Mutations in a minibinder against Sigma70/sigmaF-like protein

The target is Sigma70/sigmaF-like protein, with the sequence: MEVFMDKERIKKAGRYLNDLGDRKRRINILKKEIAILKESEKYSEINFNELGFKIKTSPKGLDDMIINSEQQILLKESEIEYIEKRLKIVYSYMQELESDEREIIRLRYFYDINNKMTMTKIASQVNCCRWNVYRKLDNALWKLSGMLSIF

The starting design is a 92-residue minibinder: MSDEEGEAFAERFRAALQELIAEDDDPDDFDKEMAEDMPEDLREVFRLARRARNGDPDADEEFREAARRLAENIADLPPGYQMFLRDAGVID

This is the structural model for those sequences.
Amino acid sequence: MEVFMDKERIKKAGRYLNDLGDRKRRINILKKEIAILKESEKYSEINFNELGFKIKTSPKGLDDMIINSEQQILLKESEIEYIEKRLKIVYSYMQELESDEREIIRLRYFYDINNKMTMTKIASQVNCCRWNVYRKLDNALWKLSGMLSIF
Amino acid sequence: MSDEEGEAFAERFRAALQELIAEDDDPDDFDKEMAEDMPEDLREVFRLARRARNGDPDADEEFREAARRLAENIADLPPGYQMFLRDAGVID
């Protein structure tokens, strides 16, 4: 019967949101890594120019180091863009949830680093009993799985 | 499941349910919110836990048996109830 929520679909949605939340929390780390890579490129160029080195003992090594750094920057920027696009889609679908369901999803999966709440604290925050918050989470994941085409 | 594992599970489950029941001062609201959505096996364990809290010695033995039966079928529970049991320390 379509009335019964499929446990595997709910679990898949939960895993998807867990992964996306983990990636969201990594965005600032990725930005710091990009900044370090850009600064490392700058120092390498300055060092070679300032010392007047025309030494090409390993010209491929220098070119490979610059190309490798640029490739890493592009990959990390693409990762951030992908994460931000998926977050925008998920946040849009979350607006279709009941307000308590939306808040449960936000606090459960999209918390900031060091701000993870227990389900008991989430239940208190949304003013529902400690037991019922788990049922509301299942309902929210079921609704989101449908909107995200997670089957 | 061994008898020792079953007894350990039942004792952890009892502790978790007694804590939850003690937190809820409105039994009508608690029963209303859970009765229709709760799997029958889990509902029976809750009912027995309440009787045991009220001092019914027969309920304690019945609870242990119901808890062991539920332990064999945890994967059949909705994911939210599995998460509750995990958060309460009843299962890994």
């Amino acid at each position: 019967m379509e009335v019964f929520m499929d446990k595997e679909r709910i679990k898949k949605a939960g895993r998807y949101l867990n992964d996306l939340g983990d990636r969201k929390r990594r965005i600032n780390i990725l930005k710091k890594e990009i900044a370090i890579l850009k600064e490392s490129e700058k120092y390498s160029e300055i060092n070679f120019n300032e010392l007047g080195f025309k030494i090409k003992t390993s010209p491929k090594g220098l070119d490979d180091m610059i190309i490798n750094s640029e490739q890493q920057i592009l990959l990390k920027e693409s990762e951030i863009e992908y994460i931000e696009k998926r977050l925008k889609i998920v946040y849009s679908y979350m607006q279709e949830l009941e307000s308590d369901e939306r808040e449960i999803i936000r606090l459960r999966y999209f918390y900031d680093i060091n701000n993870k709440m227990t389900m008991t604290k989430i239940a208190s925050q949304v003013n529902c009993c400690r037991w019922n918050v788990y049922r509301k989470l299942d309902n929210a994941l079921w609704k989101l799985s449908g909107m995200l085409s997670i089957f | 499941m061994s008898d020792e594992e079953g007894e350990a599970f039942a004792e952890r489950f009892r502790a978790a349910l007694q804590e939850l029941i003690a937190e809820d001062d409105d039994p009508d609201d608690f029963d209303k919110e859970m009765a229709e959505d709760m799997p029958e096996d889990l509902r029976e364990v809750f009912r027995l836990a309440r009787r045991a809290r009220n001092g019914d010695p027969d309920a304690d033995e019945e609870f242990r048996e119901a808890a062991r039966r539920l332990a064999e079928n945890i994967a059949d529970l909705p994911p939210g109830y599995q998460m509750f049991l995990r958060d309460a320390g009843v299962i890994d």

All structures and binding outcomes here are computed, not measured.

Trial 1, D37G + A88F, ranks higher than the start and becomes the working design. Glycine in helix 2 gives up a salt bridge to target R135, while F88 in helix 5 brushes target T120 and Y134. Binder L20 also gains a backbone hydrogen bond to target R130. The binder may settle more favorably, but neither mutation can be credited alone.

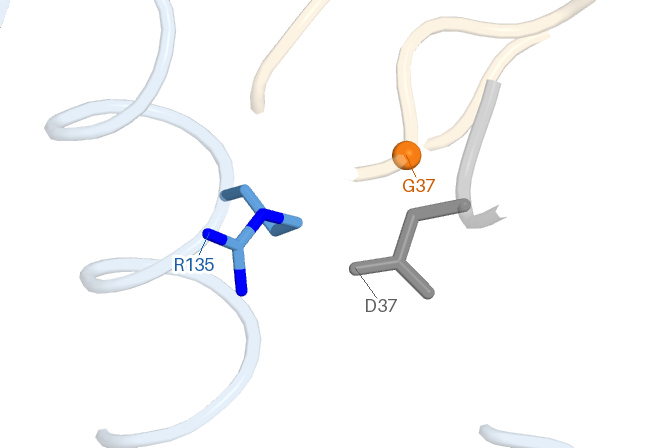
D37G beside target R135, with the old side chain gray, the new one orange and target residues blue. These views use one predicted model apiece and draw its polar contacts as dashes; a bond that most other predictions lack is treated as absent in the text.

Trial 2, L20I + E23D + P78L + D87L, ranks far lower. The variant cannot be placed reliably, so only the old contacts offer clues: L20 lies against target R130 and W131, E23 pairs with R130, P78 is peripheral, and D87 hydrogen-bonds to target Y134. Leucine cannot make that last bond, which may contribute.

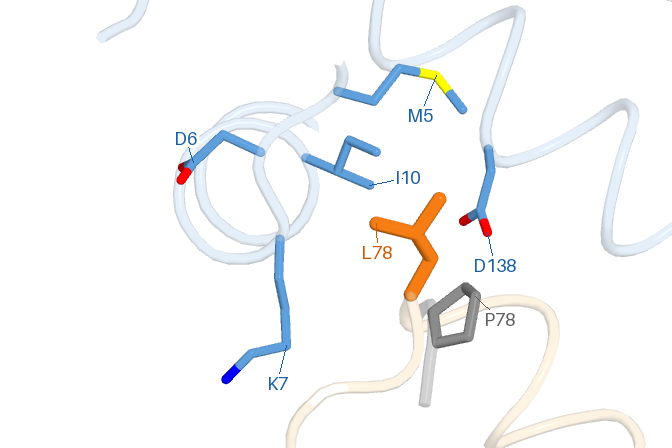
P78L with target K7, I10 and D138.

In trial 3, E36Q + P79H ranks far lower and yields no dependable pose. E36 in helix 2 only grazes the target, whereas P79 in helix 5 nestles against target K7, I10 and K11. Replacing that compact ring with a larger, polar one seems the likelier cause.

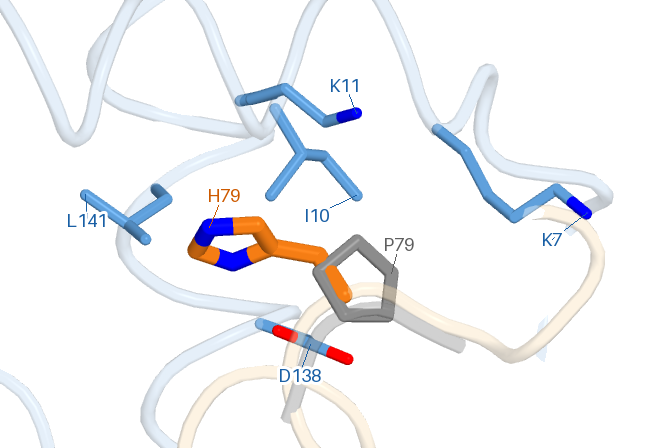
P79H among target K7, I10 and K11.

E23F + F30L, trial 4, ranks about level with the working design and is not kept. Loop residue 23 trades its salt bridge with target R130 for packing against it, and leucine replaces phenylalanine of helix 2 against target W131. Both sites appear to accept other nonpolar contacts.

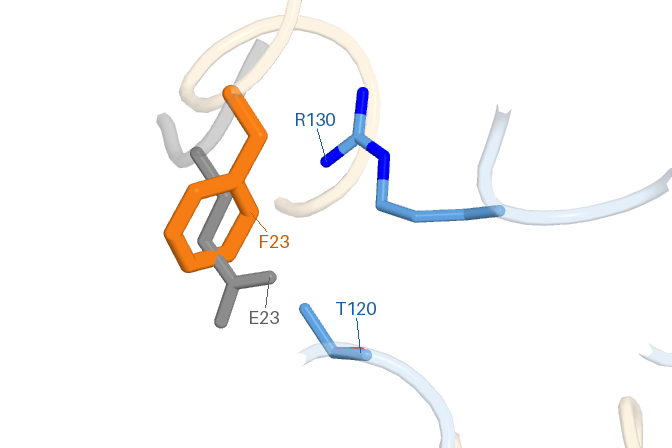
E23F with target T120 and R130.

Trial 5, E23D + D76W, ranks lower. The shorter aspartate loses the salt bridge to target R130, and tryptophan in helix 4 loses D76's faint contact with target K7. Neither makes a lasting replacement contact, so weaker attraction to these basic residues is a plausible explanation.

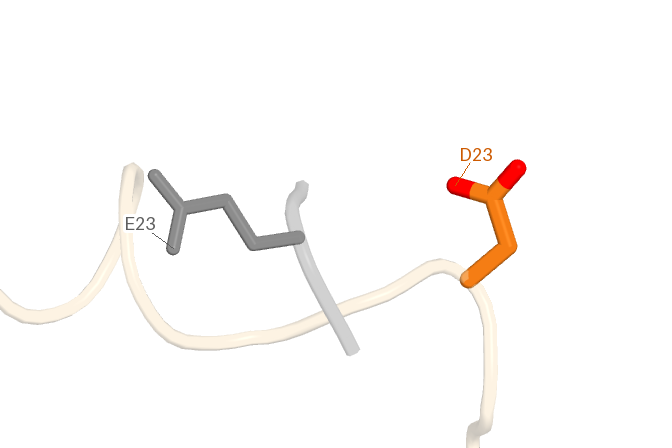
E23D, with the old binder laid onto the new pose and no target residue near enough to draw.

Trial 6 combines L20Q + P78N + P79Y + G80I and ranks far lower, with its placement unresolved. The backbone of G80 hydrogen-bonds to target D138 in the working design. Bulky residues at 79 and 80 could obstruct this close approach, although the four effects cannot be separated.

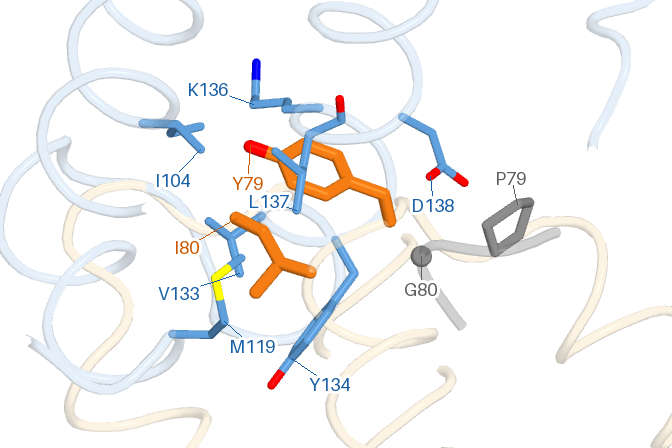
P79Y + G80I laid onto the earlier pose, near target Y134, L137 and D138.

With F30Y + P79E, trial 7 ranks lower. The binder shifts: E79 leaves target K7, I10 and K11 for a salt bridge with target R108 and a hydrogen bond with Y109, while residue 30 comes off target W131. Binder M34, D41 and A75 gain contacts, but L20, E33 and M83 lose theirs with target R130, C129 and L137, respectively. The new interactions apparently do not repay those displaced.

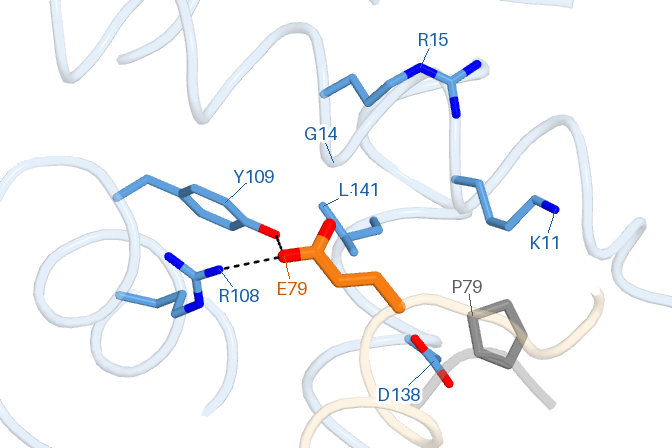
P79E with target K11, R108 and Y109.

Trial 8, L20T + Y81F, leaves the ranking essentially unchanged and is set aside. Threonine in helix 1 keeps the backbone hydrogen bond to target R130 but loses leucine's packing, while the ring at 81 moves from target R135 to W131. Either that packing is dispensable or the changes offset each other.

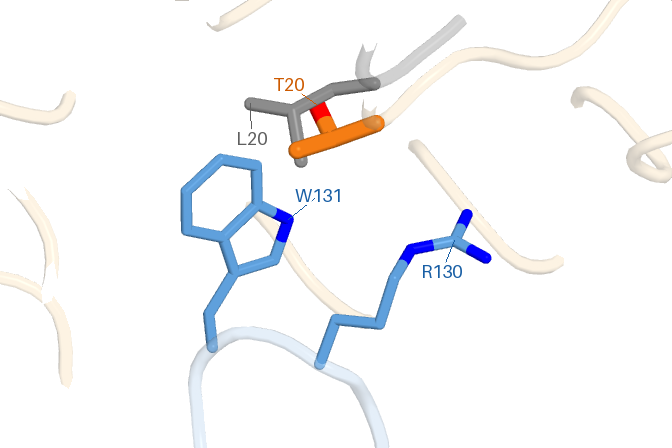
L20T beside target R130 and W131.

L20I + P79E ranks far lower in trial 9, with no trustworthy pose. Glutamate again removes the proline that rests on target K7, I10 and K11. The fall is steeper than in trial 7, so the accompanying mutation probably matters too; isoleucine branches near the backbone and may fit helix 1 poorly.

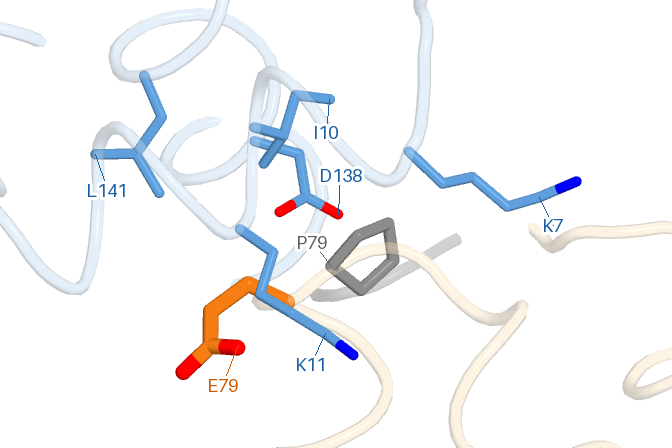
P79E with target K7, I10 and K11.

Trial 10, L20Y + D87I, also ranks far lower, and its binding geometry is uncertain. Tyrosine may crowd target R130 and W131, and isoleucine cannot reproduce D87's hydrogen bond to target Y134. As in trial 2, a nonpolar residue at 87 arrives with a change at 20, leaving the cause ambiguous.

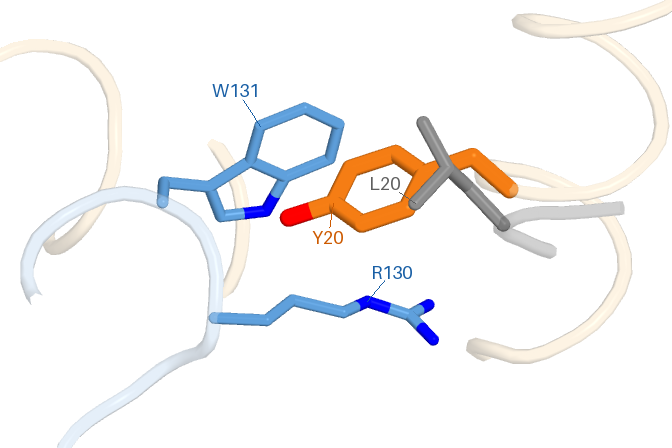
L20Y laid onto the earlier pose, beside target R130 and W131.

In trial 11, L20I + M83Y ranks far lower and cannot be positioned with confidence. The flexible M83 of helix 5 fits against target M119, Y134 and L137, where a rigid aromatic ring may not. However, every variant carrying L20I has fallen sharply, so tyrosine cannot be singled out.

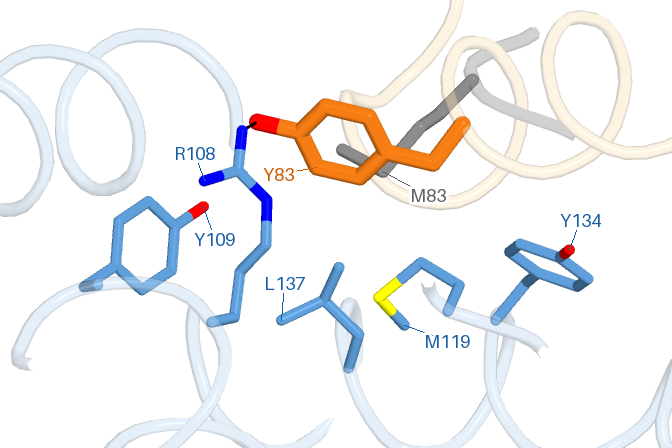
M83Y among target M119, Y134 and L137.

Trial 12 introduces I21T + F46E and ranks far lower, leaving no reliable complex. I21 in helix 1 only skims target R130, but F46 in helix 3 sits against target W131. A charge in this nonpolar cluster would plausibly disturb both the interface and the binder's fold.

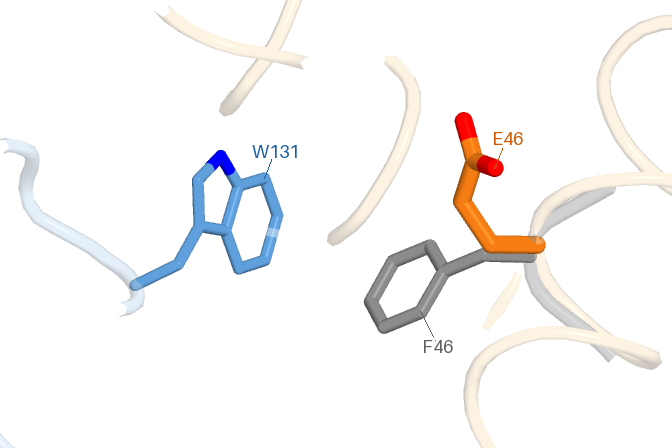
F46E laid onto the earlier pose, next to target W131.

Trial 13, F84M + F88L, ranks higher, and both helix 5 mutations enter the working design. Where F84 meets target W131 and Y134, methionine meets only Y134. L88 makes no lasting contact, and binder E23 loses its salt bridge to target R130. These losses do not explain the gain, though a flexible methionine may ease the fit.

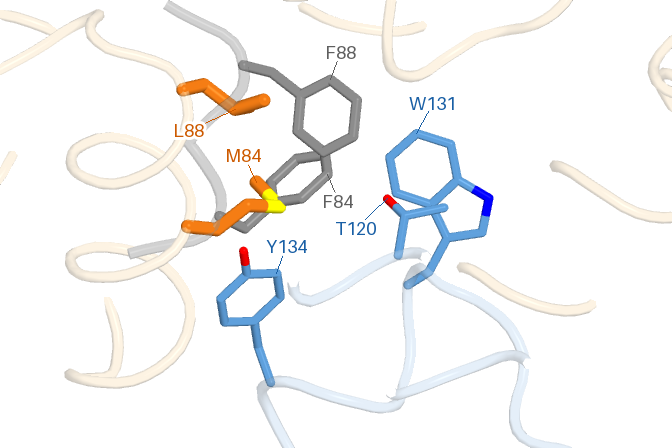
F84M + F88L with target T120, W131 and Y134.

D76S + G80P, trial 14, ranks far lower than this new working design and has no well-defined pose. Serine removes a negative charge near target K7. Proline lacks a backbone NH and adds bulk where G80 hydrogen-bonds to target D138. Either change could be responsible.

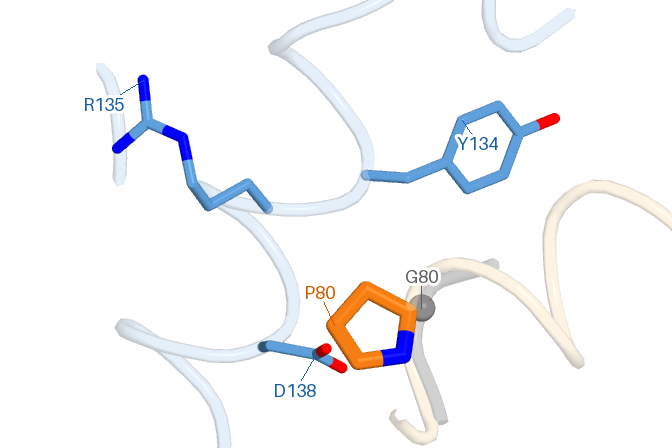
G80P laid onto the earlier pose, with target Y134, R135 and D138.

Trial 15, A8E + G80P + Q82E + L88F, ranks higher and is carried forward. P80 replaces glycine's hydrogen bond with packing against target Y134, R135 and D138. E82 turns a hydrogen bond to target K11 into salt bridges with both K7 and K11. E8 in helix 1 makes no stable contact, and the restored F88 only a light one. Binder D29, E33 and I74 gain interactions with target C129, R135 and K7, respectively, while others lapse, including L20 against target W131 and E36 with target R135. Proline at 80 is thus acceptable in this setting, perhaps because D76 is retained or because E82 secures the lysines.

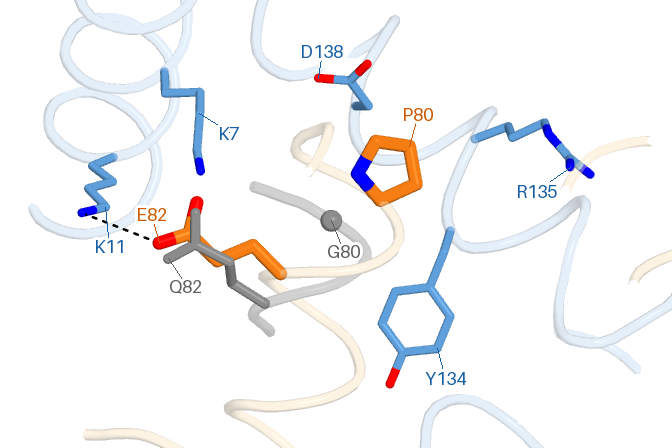
G80P + Q82E with target K7, K11, Y134, R135 and D138.

Trial 16, D25Q + M38F + P80N + M83Q, ranks far lower, without a credible placement. It removes the loop charge that pairs with target R130, enlarges a loop residue lying against target W131, and puts polar amides where P80 and M83 cover target Y134 and its neighbors. Any of these could be costly.

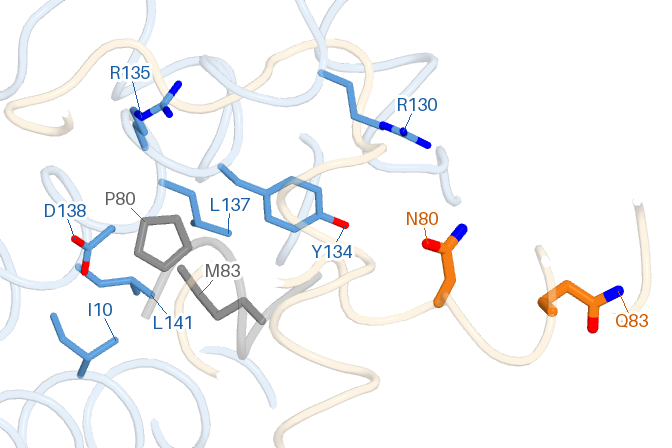
P80N + M83Q laid onto the earlier pose, near target Y134, L137 and D138.

The best design is that of trial 15. It carries A8E + D37G + G80P + Q82E + F84M + A88F, ranks far higher than the start, and has a confidently predicted interface.

Its sequence is: MSDEEGEEFAERFRAALQELIAEDDDPDDFDKEMAEGMPEDLREVFRLARRARNGDPDADEEFREAARRLAENIADLPPPYEMMLRDFGVID

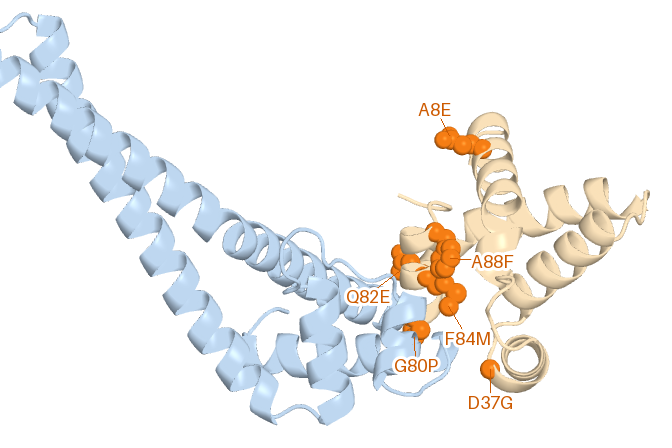
The final complex, with the target pale blue, the binder pale orange and side chains that differ from the start as orange spheres.

The predictions favor a nonpolar center around two aromatic target residues. Binder F30, M38, F46, Y81 and M84 surround target W131, while P80, M83 and M84 cover target Y134. Compact residues suit 79 and 80, with P79 against target K7 and I10, and flexible methionines suit 83 and 84. Around this center, acidic side chains meet the target's basic ones: binder D25 with R130, E33 with R135, E82 with K7 and K11, and D87 with R108, alongside its hydrogen bond to target Y134. Backbone hydrogen bonds link binder 19 and 20 to target R130, and binder 74, 75 and 77 to target K7.

The predictions disfavor replacing P79, charging position 46, making 87 nonpolar, or putting tyrosine or glutamine at 83, although all of this evidence comes from combined mutations. Not every salt bridge needs preserving, since those from binder 23 and 37 disappear in designs that rank higher, and a mutation such as G80P has to be judged together with those that accompany it.